Engineer: The target is a KTSC domain-containing protein, with this sequence: MKRRRVDSSVLSSVGYDDHGTLEVEFVSGNVYRYLLVPRRVHDELLAAPSIGSYFNAHVRDEFRHVRVADR

The starting minibinder is: MMSLKELIEFLKRELEESSDPRKILRRVERKLKENGIKAEFKKLKNKPSYQLKIERRDNGKEKEAAGIAKSDSEEALMDMVRQALELLKMLQ

Structure prediction before any mutation:
Amino acid sequence: MKRRRVDSSVLSSVGYDDHGTLEVEFVSGNVYRYLLVPRRVHDELLAAPSIGSYFNAHVRDEFRHVRVADR
Amino acid sequence: MMSLKELIEFLKRELEESSDPRKILRRVERKLKENGIKAEFKKLKNKPSYQLKIERRDNGKEKEAAGIAKSDSEEALMDMVRQALELLKMLQ
């Protein structure tokens, strides 16, 4: 999945696909996939005044997820 | 050790015998640990939601997955546990 770099102290990049998978890279280098995330949530995340604050408030604990192995 | 089916039946029995979600989740956490699965349950702040985060080391690699329950109903908690375990198995 392709990711876009974002300006955030929490996330380095964010990607989203047609299956509702939101892939995030944390500034630590860890990559997670959040599943069945509505497109609206992805759009709001990228449009938020603070992408990191939005992620922590609305994404981190709202969707099932997995950690992706380093690639 | 216990299969995924046996773990689900254990959870089902615990939910039927108790109304305290925290006690049930603690016992499920312990049962998972006995089966080599490190687990952390938490009630999400300011929400009627729970998270089960699980980790298992397979072939020297740590695998991590998380399931979410939007209520403390039996069905939601069972689905949360099944979500996490199925995701963990898929990571191989």
């Amino acid at each position: 999945m392709k990711r876009r770099r974002v300006d955030s102290s929490v996330l380095s990049s964010v990607g989203y696909d047609d299956h509702g998978t939101l892939e995030v890279e944390f500034v630590s280098g860890n990559v997670y996939r959040y599943l069945l995330v509505p497109r609206r949530v992805h759009d709001e995340l990228l449009a938020a005044p603070s992408i990191g604050s939005y992620f922590n408030a609305h994404v981190r604990d709202e969707f099932r997820h997995v950690r992706v192995a380093d690639r | 050790m216990m299969s995924l089916k046996e773990l689900i039946e254990f959870l089902k029995r615990e939910l039927e015998e108790s109304s305290d979600p925290r006690k049930i989740l603690r016992r499920v956490e312990r049962k998972l640990k006995e089966n080599g699965i490190k687990a952390e349950f938490k009630k999400l702040k300011n929400k009627p939601s729970y998270q089960l985060k699980i980790e298992r080391r397979d072939n020297g690699k740590e695998k991590e997955a998380a399931g979410i329950a939007k209520s403390d109903s039996e069905e939601a908690l069972m689905d949360m546990v099944r979500q996490a375990l199925e995701l963990l198995k898929m990571l191989q």

All the structures here are computer models, and the binding outcomes are predicted from them rather than measured.

The first round pairs K47N, in a binder loop, with E64A, on its third strand. What happens?

Analyst: The pair is predicted to bind more weakly. K47 makes a salt bridge with target E62. Binder E64 packs against target Y32 and R67, hydrogen-bonds to Y32, and meets R67 through both a salt bridge and backbone pairing. Both substitutions remove a charge, and the variant has no reliable placement, so either could be responsible.

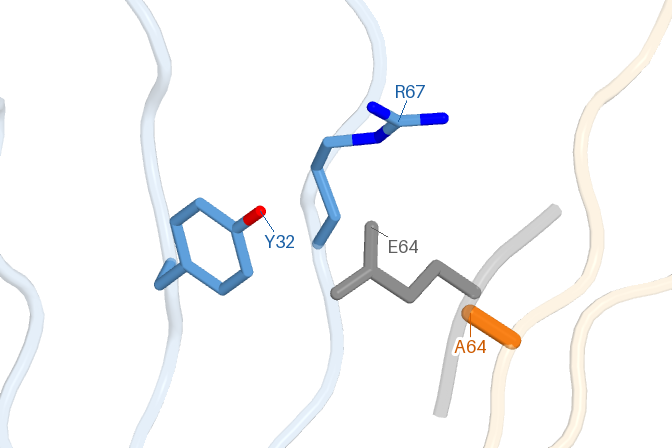
E64A near target Y32 and R67, overlaid on the starting pose, with the old side chain gray, the new one orange and target residues blue. Each close-up shows one of several predicted models, with close polar atoms joined by dashes; some don't hold up in repeat predictions, and the text doesn't count them.

Engineer: What about A66Q, on the binder's third strand?

Analyst: It scores below the starting design. A66 pairs its backbone with target H65 and packs against that residue. With glutamine the binding mode becomes uncertain, perhaps because a long side chain crowds the paired strands.

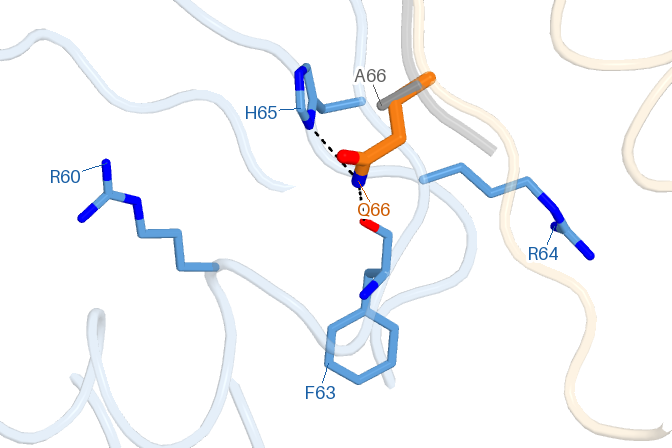
A66Q with target R60, F63, R64 and H65.

Engineer: And Q51T, on the second strand?

Analyst: That is expected to be a weaker binder. Q51 hydrogen-bonds to target D61. Threonine is polar too, but probably too short to reach, and the model finds no convincing arrangement.

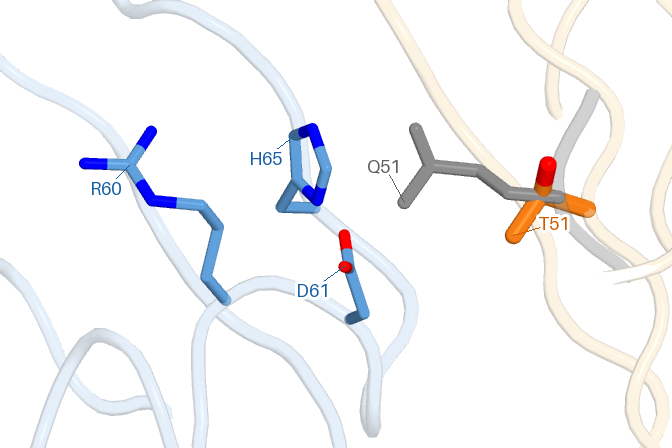
Q51T with target R60, D61 and H65.

Engineer: How does Q51K compare?

Analyst: It is predicted to bind more tightly and becomes the current lead. The hydrogen bond to target D61 gives way to a salt bridge, and binder I68 now packs against D61 as well. Lysine's reach and positive charge appear to suit this aspartate enough to outweigh the like charge of nearby target R60.

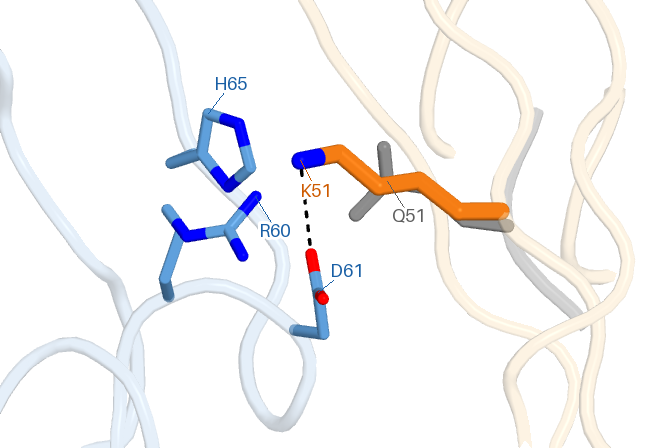
Q51K with target R60, D61 and H65.

Engineer: Suppose we add L44Y, in a loop, and E62M, on the binder's third strand.

Analyst: The pair scores about level with the current lead and is not kept. Tyrosine preserves leucine's packing against target D61 and adds a hydrogen bond. Methionine gives up binder E62's salt bridge and backbone hydrogen bond with target R67, and binder E64 loses its salt bridge there too. Gains and losses may cancel, or neither may matter much.

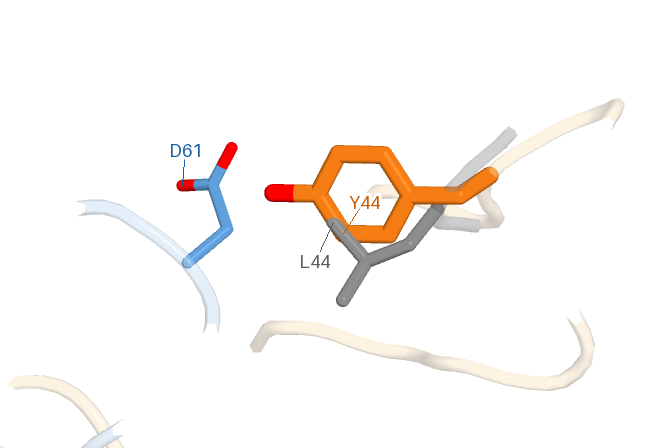
L44Y with target D61.

Engineer: What does I68H do, further along the third strand?

Analyst: It is computed to be strongly unfavorable. I68 packs against target D61, E62 and F63, whereas the histidine variant has no dependable docking. A flat, polar ring is probably a poor replacement for a branched hydrocarbon against this loop.

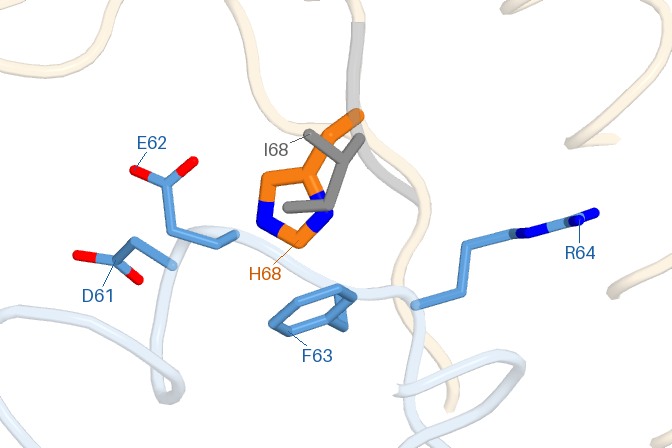
I68H with target D61, E62, F63 and R64.

Engineer: And L87Q, on the binder's third helix?

Analyst: Predicted binding is much weaker. L87 rests against target L35, R64 and V66, a surface with plenty of nonpolar character. Glutamine would bring an amide that may find no partner there, and the modeled complex becomes unreliable.

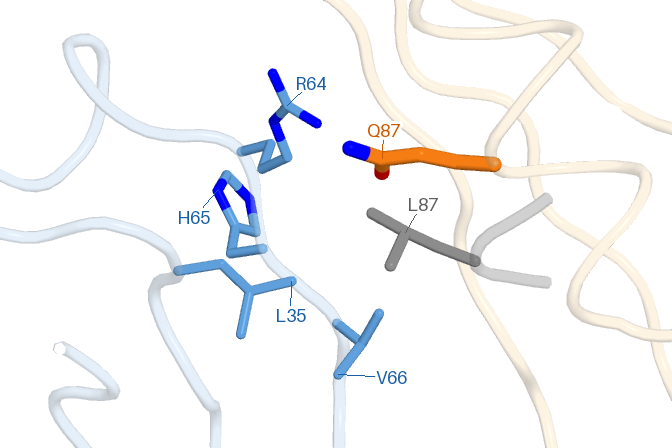
L87Q overlaid on the current lead's pose, with target L35, R64, H65 and V66.

Engineer: Back on the third strand, how does A66N fare?

Analyst: It scores above the current lead and replaces it, carrying K51 along. Asparagine shows the same backbone pairing and packing with target H65 as alanine, so the contacts don't explain the gain. Being shorter than glutamine may help it fit.

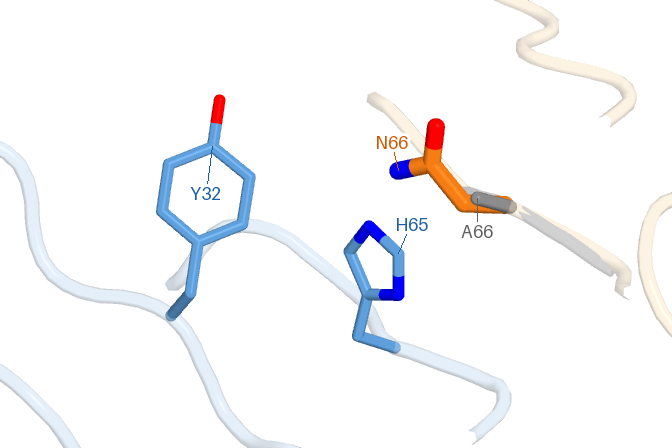
A66N with target Y32 and H65.

Engineer: What about V81I, in the third helix?

Analyst: That is expected to be a far weaker binder. Neither side chain keeps contact with the target, yet binder E62 loses its backbone hydrogen bond to target R67, and L87 leaves target L35. The extra methyl group might disturb the binder's own packing, though that is only an inference.

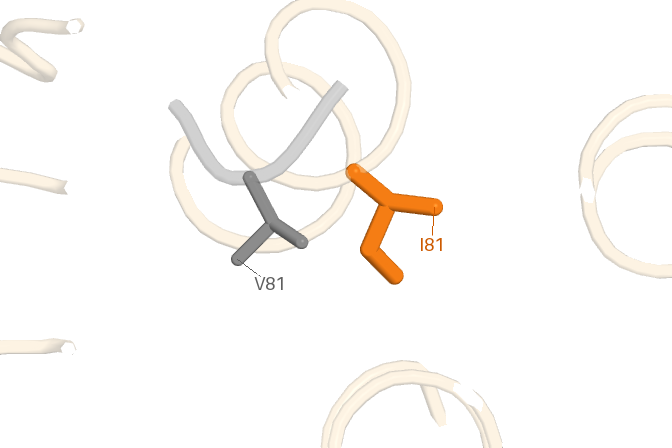
V81I, with no target residue close enough to show.

Engineer: And R56K, on the second strand?

Analyst: Predicted binding is essentially unchanged, so the current lead stays. The positive charge is conserved, and neither residue consistently touches the target. Binder N66 gains a hydrogen bond to the backbone of target H65, with no evident benefit.

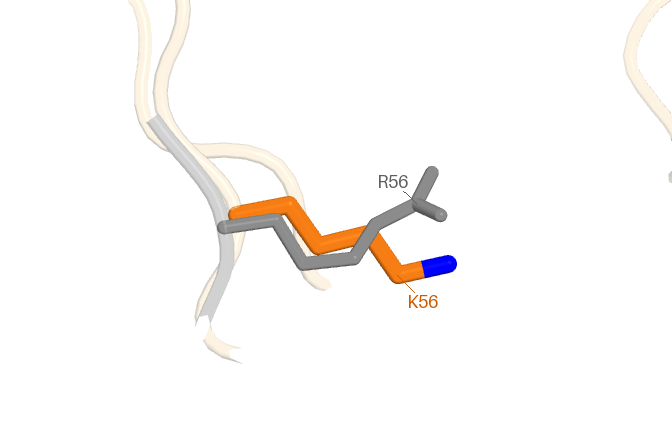
R56K, with no target residue near enough to draw.

Engineer: How about E64L on the binder's third strand?

Analyst: It scores far below the current lead. Leucine could in principle still pack and pair through its backbone, but its side chain can neither hydrogen-bond to target Y32 nor attract R67. No trustworthy binding mode emerges, which suggests that nonpolar contact is not enough here.

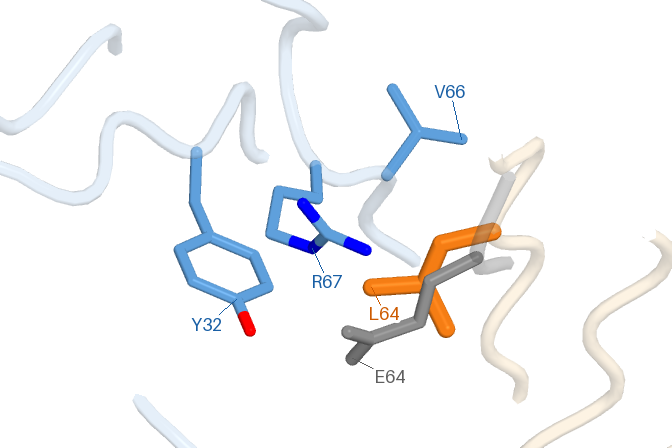
E64L overlaid on the current lead's pose, with target Y32, V66 and R67.

Engineer: What if it is E64K instead?

Analyst: Lysine is also predicted to bind much more weakly, again with an uncertain placement. It puts a positive charge beside target R67 and cannot accept a hydrogen bond from Y32. Together with leucine, it points to a preference for glutamate's carboxylate.

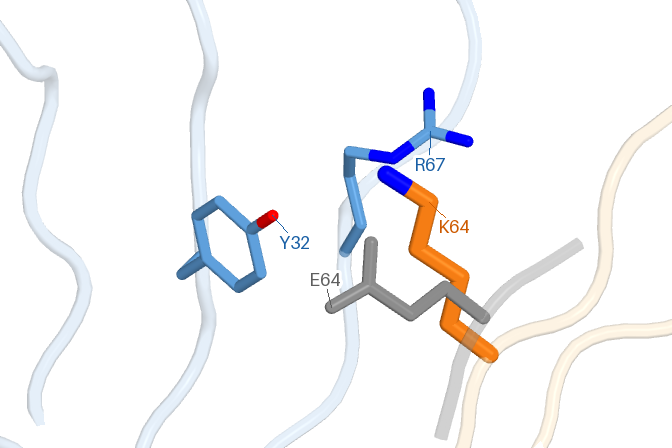
E64K overlaid on the current lead's pose, with target Y32 and R67.

Engineer: What does L87W do on the third helix?

Analyst: The substitution is computed to be highly unfavorable. Leucine's packing on target L35, R64 and V66 gives way to a poorly defined complex. Tryptophan is hydrophobic but probably too bulky. Given the glutamine result, this spot seems to select for both size and nonpolar character.

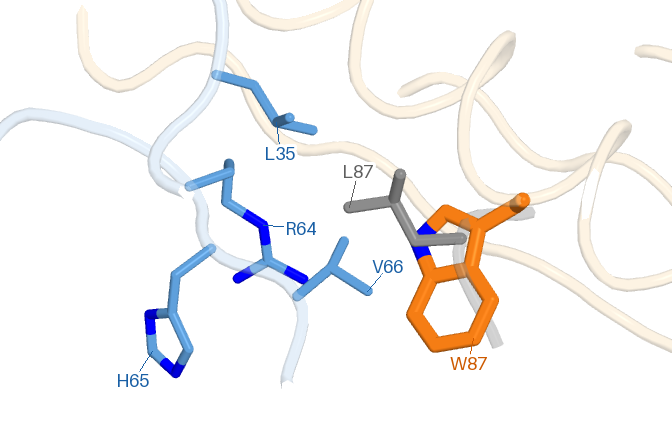
L87W with target L35, R64, H65 and V66.

Engineer: And N66L, on the third strand?

Analyst: Expected binding falls sharply. N66 packs and pairs with target H65, but the leucine variant cannot be placed with confidence. Alanine and asparagine fit where glutamine and leucine apparently do not, so extra length or nonpolar bulk may interfere with strand pairing.

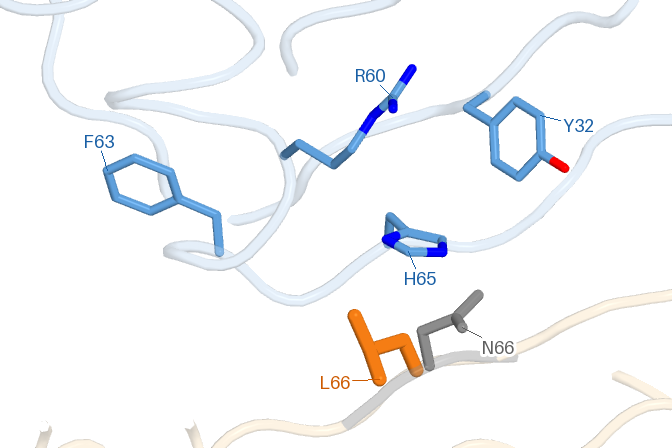
N66L with target Y32, R60, F63 and H65.

Engineer: This round combines R56K, on the second strand, with A84M, in the third helix. How does it do?

Analyst: The pair is predicted to bind more tightly and becomes the current lead. Neither position has lasting contact with the target, but binder M90 now packs on target L35. Meanwhile, target R67 loses its backbone hydrogen bond with binder E62 and its salt bridge with binder E64, and binder K70 stops packing on target E62. R56K alone made little difference, which points to A84M or the combination. Methionine may adjust how the helix sits, but the contacts give no clear explanation.

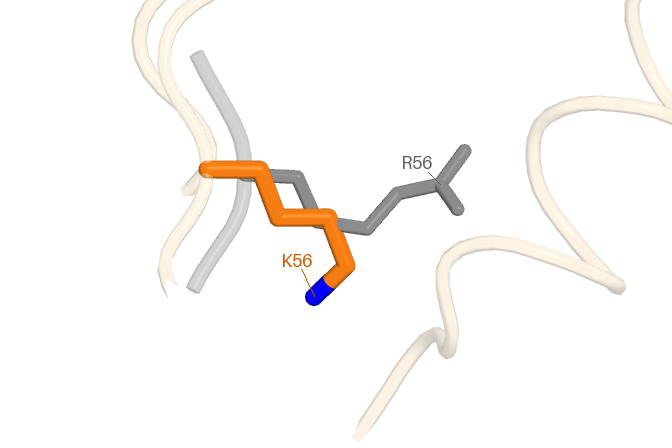
R56K, with no target residue within drawing range.

Engineer: What happens if N66A restores the original residue?

Analyst: It scores about the same as the current lead, so asparagine stays. Alanine drops a hydrogen bond that N66 now makes to target H65, while keeping the backbone pairing and packing. Those seem to be what matters, and asparagine's earlier advantage may depend on the rest of the design.

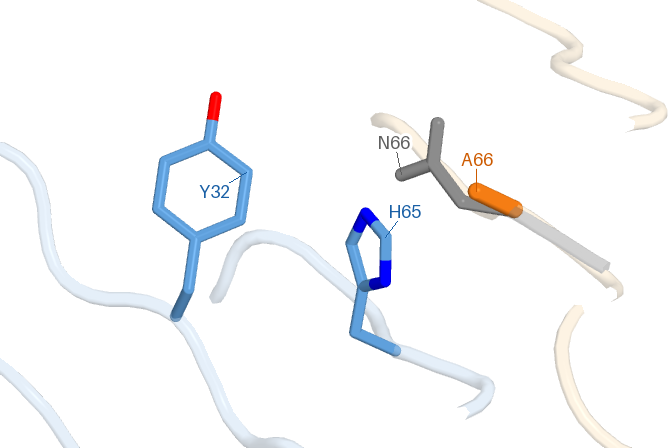
N66A with target Y32 and H65.

Engineer: And K51Y, on the second strand?

Analyst: Tyrosine is expected to make a much weaker binder. It removes the charge behind the salt bridge with target D61, and the model no longer settles on a credible complex. Across the residues tried here, a long, flexible hydrogen-bond donor seems to suit D61, preferably a positive one.

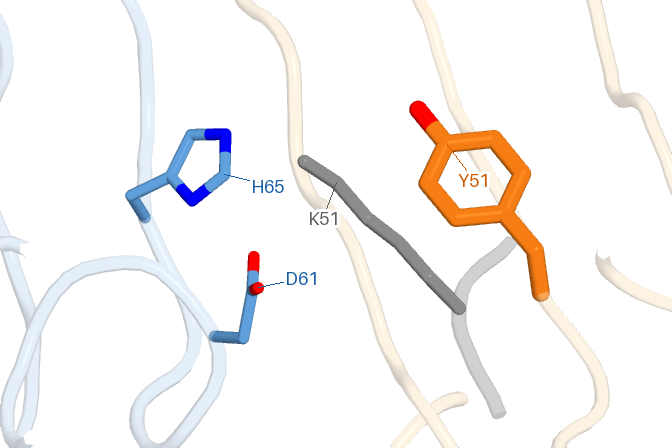
K51Y with target D61 and H65.

Engineer: What about Q83T, in the third helix?

Analyst: It scores well below the current lead and is not kept. Q83 packs against target R64, which the shorter threonine only grazes. Binder E86 and M90 pick up packing on R64, and binder E62 regains a salt bridge with target R67. However, I68 loses target F63, and K70 loses its salt bridge and hydrogen bond with target E62. Glutamine's reach may help keep the binder seated against that loop.

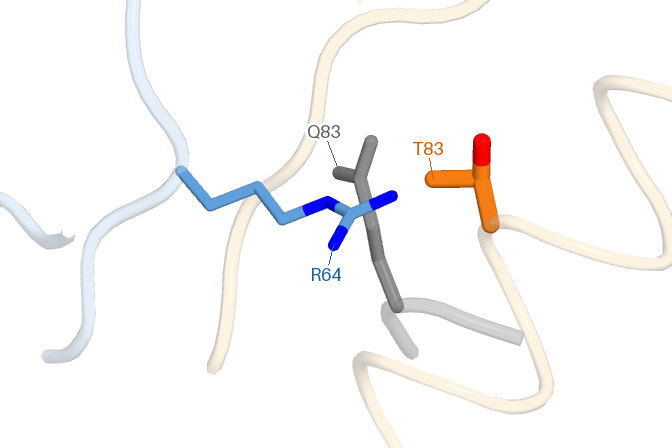
Q83T with target R64.

Engineer: Which design comes out best overall?

Analyst: The one carrying Q51K, R56K, A66N and A84M. It is predicted to bind far more tightly than the starting design, with a confidently modeled interface. Its sequence is: MMSLKELIEFLKRELEESSDPRKILRRVERKLKENGIKAEFKKLKNKPSYKLKIEKRDNGKEKEANGIAKSDSEEALMDMVRQMLELLKMLQ

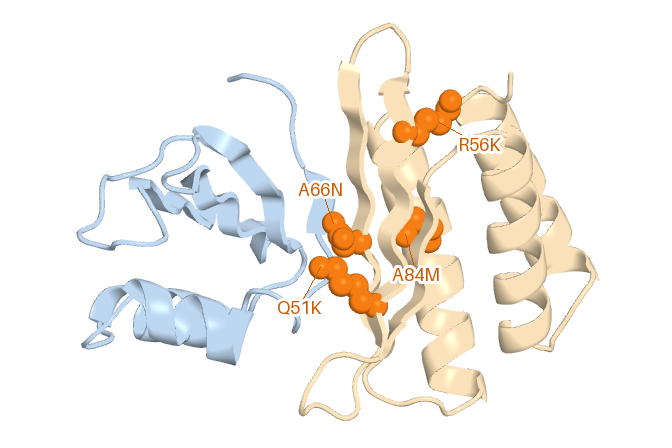
The whole final complex, with the target pale blue, the binder pale orange and side chains that differ from the start as orange spheres.

Engineer: So what does this target want from a binder?

Analyst: The predictions favor a strand that pairs with target H65 and R67. On it, binder position 64 does best as glutamate, facing target Y32 and R67, rather than leucine or lysine. Position 66 suits alanine or asparagine rather than glutamine or leucine. Position 68 favors nonpolar isoleucine over histidine against target D61, E62 and F63.

The target's acidic loop is met by lysines. Binder K51 reaches D61 and outperforms glutamine, threonine and tyrosine, while K47 and K70 pair with target E62, though neither was tested alone.

The binder's third helix covers target L35, R64 and V66 with Q83, L87, M90 and L91. The predictions favor glutamine's length at 83 and a medium-sized hydrophobic residue at 87, avoiding a polar amide or a large ring there. Away from the contact surface, they favor keeping V81 and including M84 alongside K56, so even positions that do not touch the target deserve care.